# Designing a nanobody against a Pseudomonas transcriptional regulator

The target is a DNA-binding transcriptional regulator from the Pseudomonas syringae group.

Target sequence, possibly a single domain: MLNAHNVTSLCNLMSELYILLANAVAERWQSEDDLAPFMQSQQRLQASFEQQDVRMFVEESFNVMRAAYPFANNLYLEETVENLQPSMSRSYFLALEQRKAEMSEYLTLFGDMLAAVLTRDLAQIRVVLTRYCQRSCQLVLSALEAS

Starting nanobody, numbered sequentially along the chain: QVQLVESGGGSVQAGGSLRLSCAASGNISSFLSVGWFRQAPGKEREGVAALFVLFLLPYYADSVKGRFTVSLDNAKNTVYLQMNSLKPEDTALYYCAAVPNFRSGNLFDPSNYDYWGQGTQVTVSA

Predicted complex (target, then binder):
């Protein structure tokens, strides 16, 4: 059951888990083949934004984290993300569907995340993901207040 | 051995436009990033714009955002910098730079770029 406290708690935890995943990619990618899944995700996010397809946008936003799992090589991290993510993805979908214009902001943040990973800038990864998760948390909280 | 050659510089009045070109002797898609830097007399070299080639992701310094556009013509092996609404403050020697992979650092740190062109002068008169 989602209330404001539980949403905030989940967002804080998920933020740190996603930072661990992104750090693993940044530290370990070596080639274009390693980057291809993230390039495909960026393309699908861009396409879903252009089509105003919130379902595809949200599905891809969370599916891209699974592409990071081989880089982290951490079964416990994978299990934890998989157990917690469905609550966030549904809440995010419902909230974003009411505020489709915000997709452009999240797409920009994803691009900033890719740049930080590509430059292997772990400090910037933390900055960008913290902002991303704070913005998505605010979106979900606003949707809860309106209902 | 990769060579970068800038062209398209010149003199223009404020409000005018110029398009700079950065032609690469090798495959431009072999680079992770191609960046534009500039250096005015007595100032440090600063990043202006950059393109992550594989992802076609452009980035801009705040001072040029909305006025400059970076793009790629892969068939011509060339990156462009379209400069609109030019100001006297844009007067500088403009460099094209490229890097295959970052080891660590930020996109606009010149020390992260391995290959550099000779520069092309842009002069904007009031």
């Amino acid at each position: 059951m989602l209330n404001a406290h539980n949403v905030t708690s989940l967002c804080n935890l998920m933020s740190e888990l996603y930072i661990l995943l992104a750090n693993a990619v940044a530290e370990r990618w070596q080639s274009e083949d390693d980057l291809a899944p993230f390039m495909q995700s960026q393309q699908r996010l861009q396409a879903s934004f252009e089509q105003q397809d919130v379902r595809m946008f949200v599905e891809e936003s969370f599916n891209v984290m699974r592409a990071a799992y081989p880089f982290a090589n951490n079964l416990y991290l994978e299990e934890t993300v998989e157990n917690l993510q469905p609550s966030m993805s549904r809440s995010y979908f419902l909230a974003l569907e009411q505020r489709k214009a915000e997709m452009s902001e999240y797409l920009t943040l994803f691009g900033d995340m890719l740049a930080a990973v590509l430059t292997r800038d772990l400090a910037q990864i933390r900055v960008v993901l913290t902002r991303y998760c704070q913005r998505s948390c605010q979106l979900v909280l606003s949707a809860l207040e309106a209902s | 051995q990769v060579q970068l050659v800038e062209s398209g510089g010149g003199s223009v009045q404020a409000g005018g436009s110029l398009r700079l070109s950065c032609a690469a002797s090798g495959n431009i898609s072999s680079f992770l990033s191609v960046g534009w830097f500039r250096q005015a007399p007595g100032k440090e070299r600063e990043g202006v714009a950059a393109l992550f080639v594989l992802f076609l992701l452009p980035y801009y310094a705040d001072s040029v955002k909305g006025r400059f556009t970076v793009s790629l013509d892969n068939a011509k092996n060339t990156v462009y910098l379209q400069m609109n609404s030019l100001k006297p403050e844009d007067t500088a020697l403009y460099y094209c730079a490229a890097v295959p992979n970052f080891r660590s650092g930020n996109l606009f740190d010149p020390s992260n770029y391995d290959y550099w062109g000779q520069g092309t002068q842009v002069t904007v008169s009031a």

Every structure described here, like every gain, loss or tie, is computed rather than measured.

## CDR2 and CDR3 around target Thr119 and Arg120

What happens with the nanobody substitutions Val53→Ile and Asn101→Asp? Val53 in CDR2 has no stable target contact, while Asn101 in CDR3 rests against target Trp29.

Result: The design ranks about level with the starting nanobody, which remains the reference. Ile53 also lacks a stable contact, and Asp101 forms a salt bridge with target Arg120.

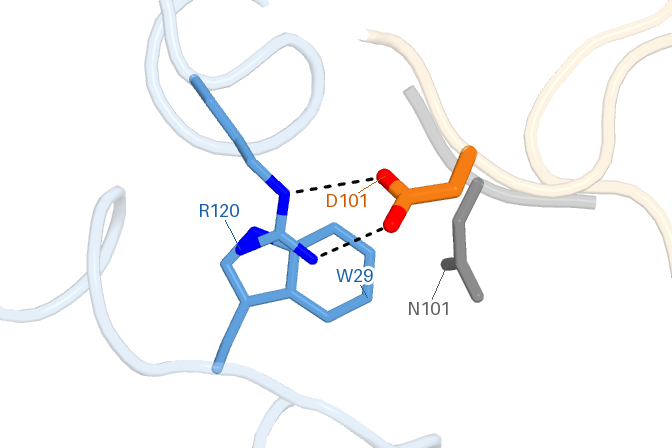
Asn101→Asp, with the old side chain gray, the new one orange, and target Trp29 and Arg120 blue. Each close-up shows one of several predicted models, with close polar atoms joined by dashes; the text goes by what most predictions agree on, which may be fewer bonds.

In CDR3, Phe102 lies against target Thr119, with a backbone hydrogen bond to target Arg120. How does Phe102→Glu fare?

Result: It ranks far lower, and no reliable complex is predicted. A charged carboxylate is probably a poor replacement for the ring's nonpolar surface.

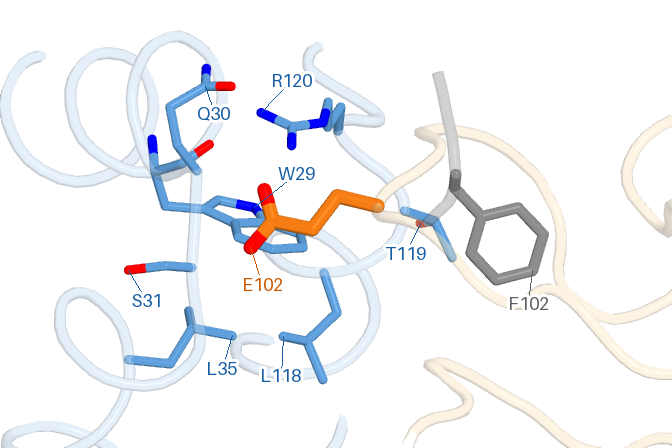
Phe102→Glu laid onto the reference pose, near target Trp29, Leu118, Thr119 and Arg120.

What if the same ring, which meets target Thr119, gains a hydroxyl through Phe102→Tyr?

Result: This design also ranks far below the reference, with no dependable placement on the target. The site may not accommodate the extra length or polarity.

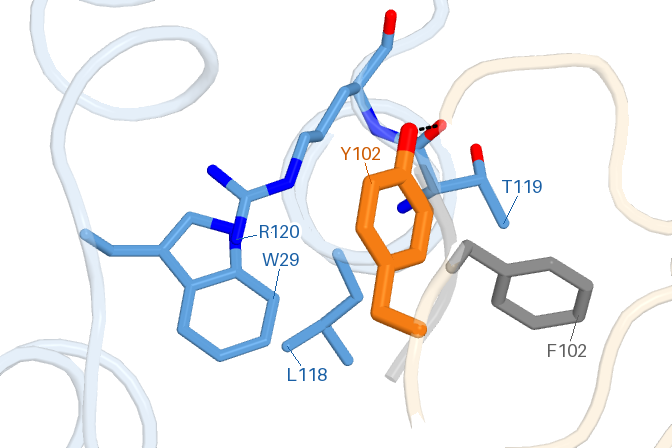
Phe102→Tyr with target Trp29, Leu118, Thr119 and Arg120.

How does Phe102→Leu with Gly105→Glu compare? Phe102 contacts target Thr119, and Gly105, also in CDR3, just grazes target Thr119 and Asp121.

Result: The pair ranks far lower and leaves the binding mode uncertain. Losing the ring or placing an acid near target Asp121 could each hurt, and this design cannot separate them.

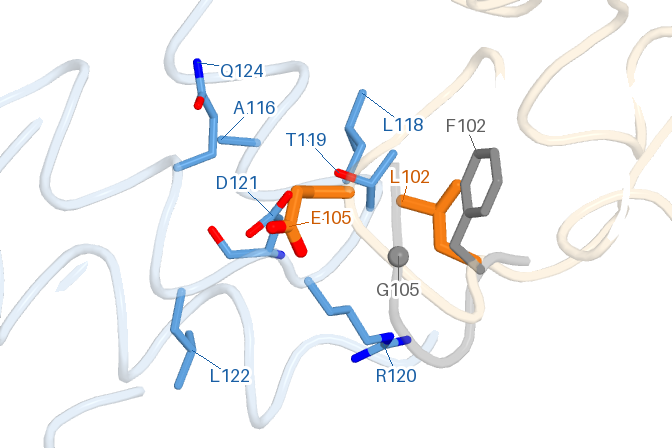
Phe102→Leu and Gly105→Glu laid onto the reference pose, near target Thr119, Arg120 and Asp121.

In CDR2, Phe52 covers target Ala115, Leu118 and Thr119, while Leu54 touches target Glu32 and Met39. What follows from Phe52→Tyr with Leu54→Asn?

Result: The ranking is far lower, and the nanobody cannot be placed reliably. Both substitutions add polarity where nonpolar side chains meet the target, so either or both may be responsible.

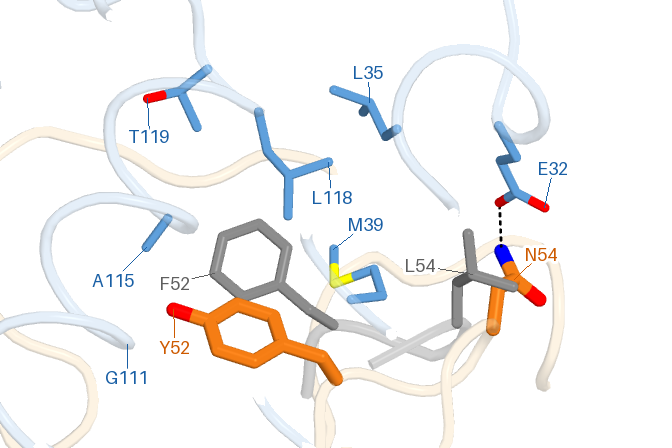
Phe52→Tyr and Leu54→Asn with target Glu32, Met39, Ala115, Leu118 and Thr119.

What does Gly105→Ala do alone, where CDR3 brushes target Thr119 and Asp121?

Result: It ranks far lower, without a trustworthy predicted complex. There may be no room for even a methyl group, or the loop may need backbone angles that favor glycine.

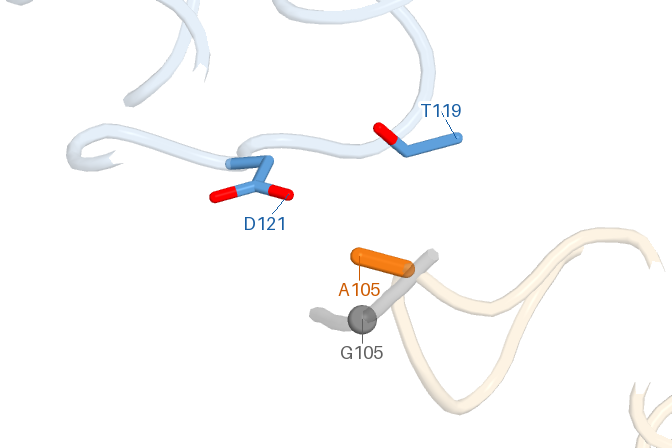
Gly105→Ala beside target Thr119 and Asp121.

## The CDR1 loop

Nanobody Ser33 makes no persistent contact with the target. How does Ser33→Ala fare?

Result: The design ranks higher and becomes the reference, so Ala33 is carried forward. Alanine makes no persistent contact either, leaving the gain unexplained by contacts. It might influence neighboring Leu32, which touches target Trp29 and Leu118.

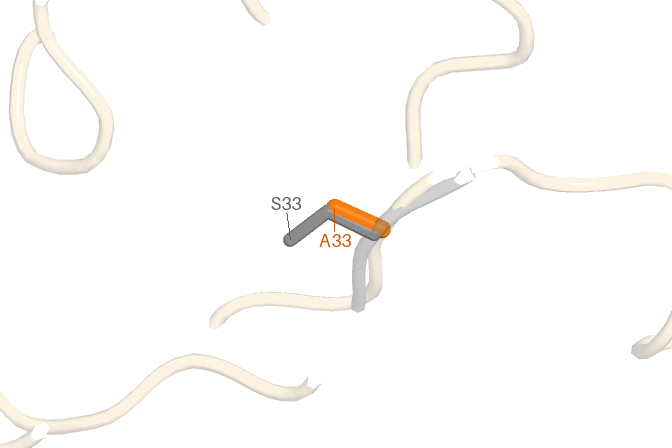
Ser33→Ala, with no target residue close enough to draw.

## The target surface from Gly111 to Arg120

What happens in CDR2 with Phe52→Val and Tyr59→Val? Phe52 contacts target Ala115, Leu118 and Thr119. Tyr59 touches target Ala115 and hydrogen-bonds to the backbone of target Gly111 and Asp112, as well as the Asp112 side chain.

Result: This design ranks far below the new reference, and its placement is unresolved. Valine has neither a ring's reach nor a hydroxyl, so both packing and hydrogen bonding probably suffer, though each substitution's share is unknown.

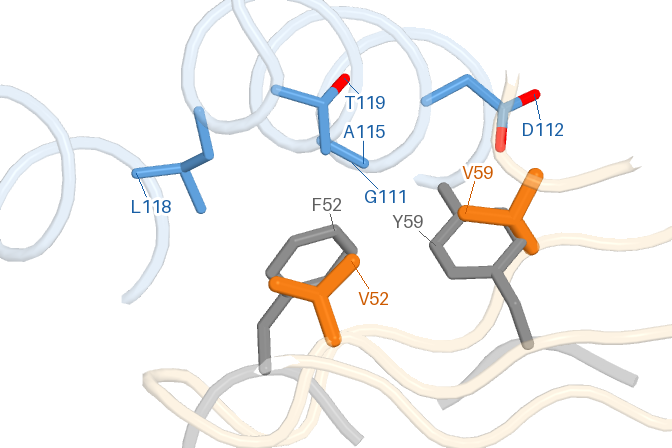
Phe52→Val and Tyr59→Val with target Gly111, Asp112, Ala115, Leu118 and Thr119.

In CDR3, Pro100 has no stable target contact, while Asn101 touches target Trp29 and, in this reference, hydrogen-bonds to target Arg120. How does Pro100→Arg with Asn101→Asp compare?

Result: The pair ranks higher, and both substitutions join Ala33 in the reference. Asp101 forms a salt bridge with target Arg120, whereas Arg100 finds no lasting partner on the target. Pairing opposite charges plausibly helps, but the same bridge brings no net gain in the earlier design with Ile53. Replacing proline may let the loop use it better, although neither substitution can be credited alone.

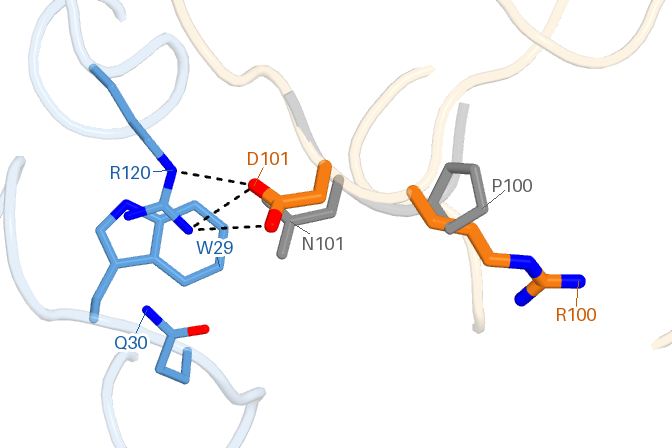
Pro100→Arg and Asn101→Asp with target Trp29, Gln30 and Arg120.

## CDR2 and the target helices bearing Met39 and Leu114

Nanobody Pro58 sits between two contact residues but does not itself engage the target consistently. What does Pro58→Ile do?

Result: The ranking is about unchanged, and the reference keeps Pro58. Ile58 makes no consistent contact either. Elsewhere, nanobody Gly105 gains a backbone hydrogen bond to target Thr119, while nanobody Tyr59 loses its bond to the target Asp112 backbone. These changes may offset each other.

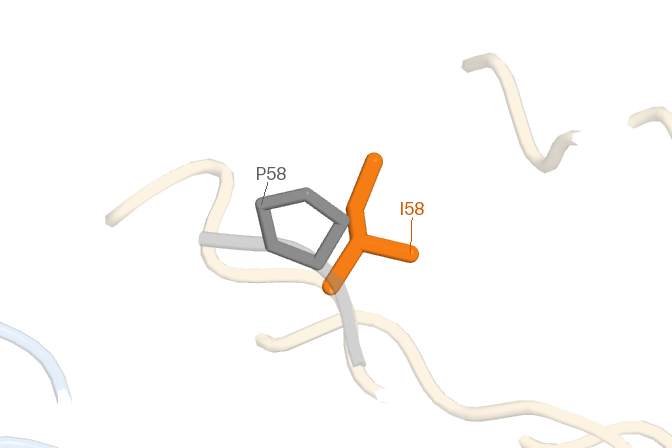
Pro58→Ile, with no target residue near enough to show.

Nanobody Leu57 rests against target Gly111. What is the effect of Leu57→Phe?

Result: The design ranks far lower. The ring reaches target Met39, Gly111, Leu114, Ala115 and Leu118, and contacts shift elsewhere. Nanobody Phe55 trades target Phe38 for Glu32, and CDR3 gains contacts with target Thr119, but nanobody Leu32 and Leu54 lose target Leu118 and Glu32, respectively. The larger side chain appears to win its contacts at the expense of the overall fit.

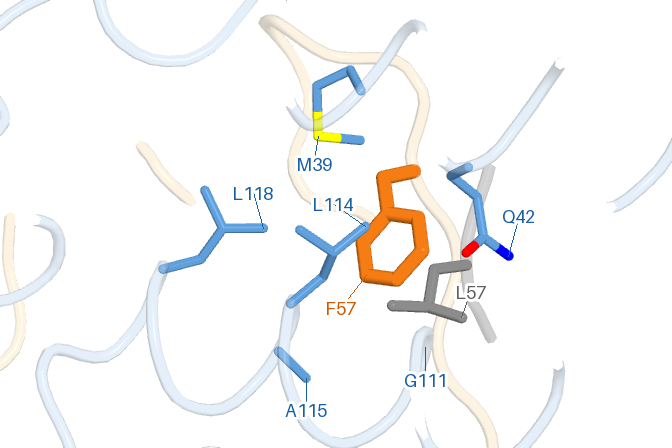
Leu57→Phe among target Met39, Gln42, Gly111, Leu114, Ala115 and Leu118.

How does Phe55→Trp fare? Nanobody Phe55 nestles among target Leu35, Phe38, Met39, Gln42, Leu114 and Leu118, with a backbone hydrogen bond to Gln42.

Result: Tryptophan ranks far lower. It keeps target Leu35, Met39 and Leu118 and adds Glu32, but loses Phe38, Gln42 and Leu114. Nanobody Leu32, Leu54 and Leu57 also lose contacts, while Tyr59, Gly105 and Leu107 gain some. The indole is probably too bulky to sit where the phenyl ring does.

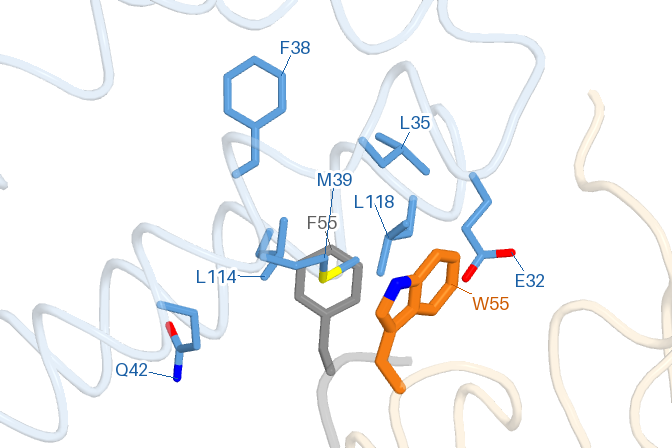
Phe55→Trp among target Glu32, Leu35, Phe38, Met39, Gln42, Leu114 and Leu118.

## The rings beside target Thr119

In the current reference, CDR3 residue Phe102 still leans on target Thr119. What does Phe102→Leu do by itself?

Result: It ranks far lower. Leu102 keeps the Thr119 contact, while nanobody Tyr59 loses its hydrogen bond to the target Asp112 backbone. The neutral Pro58→Ile design loses that bond too, so contacts explain little here. Together with glutamate and tyrosine, leucine suggests that this position favors a flat, wholly nonpolar ring.

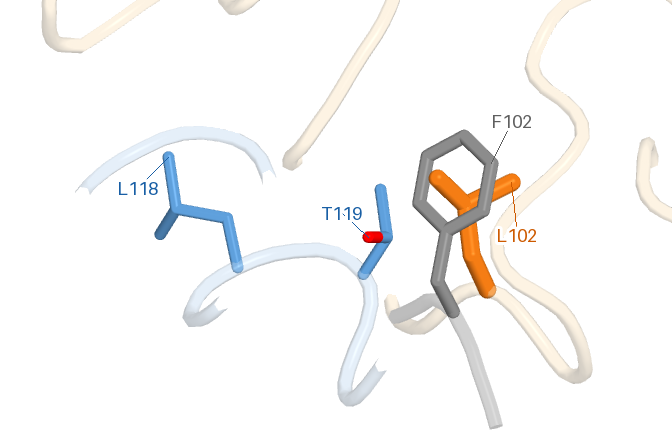
Phe102→Leu beside target Leu118 and Thr119.

What about Phe52→Gln, which replaces the CDR2 ring lying across target Ala115, Leu118 and Thr119?

Result: The design falls far below the reference and yields no convincing complex. A flexible, polar amide probably cannot cover this largely nonpolar patch as the ring does. The paired designs containing Tyr52 or Val52 are consistent with a preference for phenylalanine.

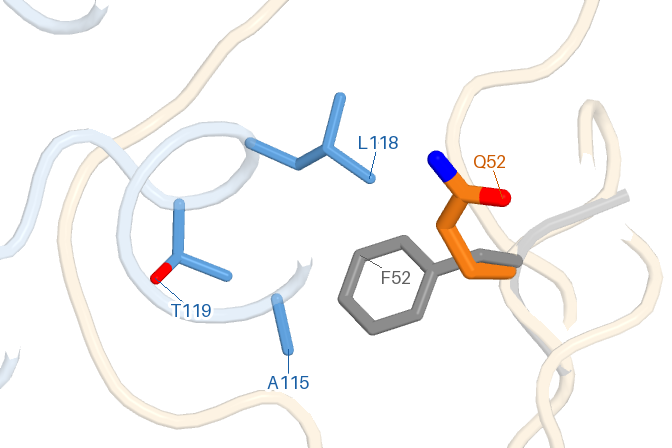
Phe52→Gln laid onto the reference pose, with target Ala115, Leu118 and Thr119.

## CDR2 near target Gln42 and Gly111

Nanobody Phe55 bridges target Leu35, Phe38, Met39 and Gln42 on one side and Leu114 and Leu118 on the other. How does Phe55→Val compare?

Result: Valine ranks far lower. It reaches only target Met39 and Leu114, and the backbone hydrogen bond to Gln42 disappears. It likely underfills a space that tryptophan overfills.

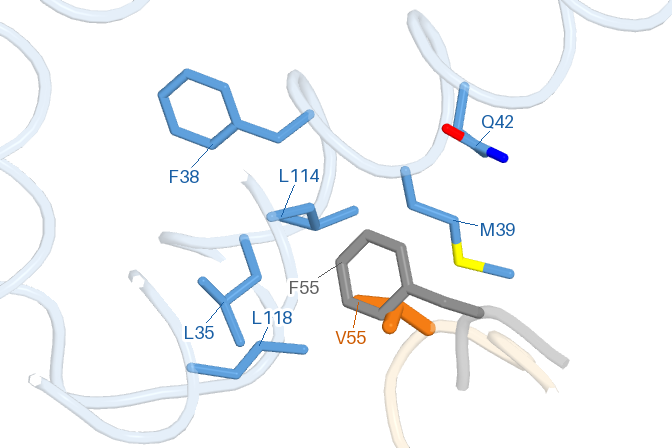
Phe55→Val among target Leu35, Phe38, Met39, Gln42, Leu114 and Leu118.

What follows from Leu57→Pro, at the nanobody position touching target Gly111?

Result: The ranking is far lower, with no reliable placement on the target. Proline restricts the backbone and removes its amide hydrogen, which may distort CDR2. Given the phenylalanine result, this position seems sensitive to both loop shape and side-chain bulk.

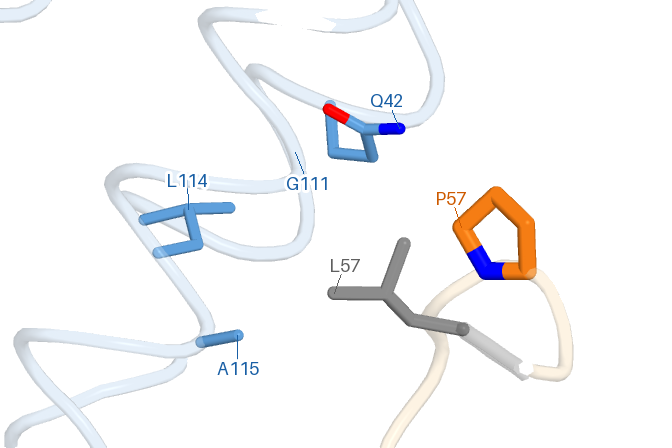
Leu57→Pro near target Gln42, Gly111, Leu114 and Ala115.

## The whole interface

The best design carries Ser33→Ala, Pro100→Arg and Asn101→Asp. It ranks far higher than the starting nanobody, and its interface is predicted with confidence.

Final sequence: QVQLVESGGGSVQAGGSLRLSCAASGNISSFLAVGWFRQAPGKEREGVAALFVLFLLPYYADSVKGRFTVSLDNAKNTVYLQMNSLKPEDTALYYCAAVRDFRSGNLFDPSNYDYWGQGTQVTVSA

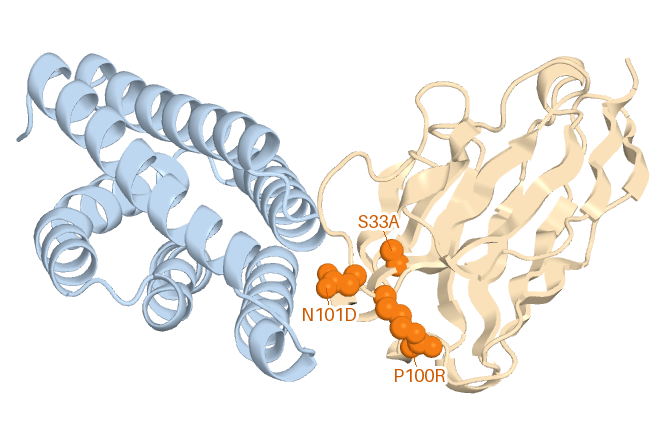
The final complex, with the target pale blue, the nanobody pale orange, and side chains that differ from the start as orange spheres.

The predictions favor a closely fitted, mostly nonpolar binding surface built on phenylalanines. Nanobody Phe55 sits between the target helices bearing Met39 and Leu114, Phe52 covers target Ala115, Leu118 and Thr119, and Phe102 meets target Thr119. Nanobody leucines at 32, 54 and 57 extend the packing.

Around this core, the favored design has Tyr59 hydrogen-bonding to target Gly111 and Asp112, and an acid at 101 facing target Arg120, accompanied by Arg100. It also has alanine at 33, despite the lack of a stable target contact there, and keeps glycine at 105.

The predictions disfavor resizing the core rings, adding polarity at 52 or 102, placing a bulky ring or proline at 57, and adding a side chain at 105. They also caution against gaining new contacts at the cost of existing packing.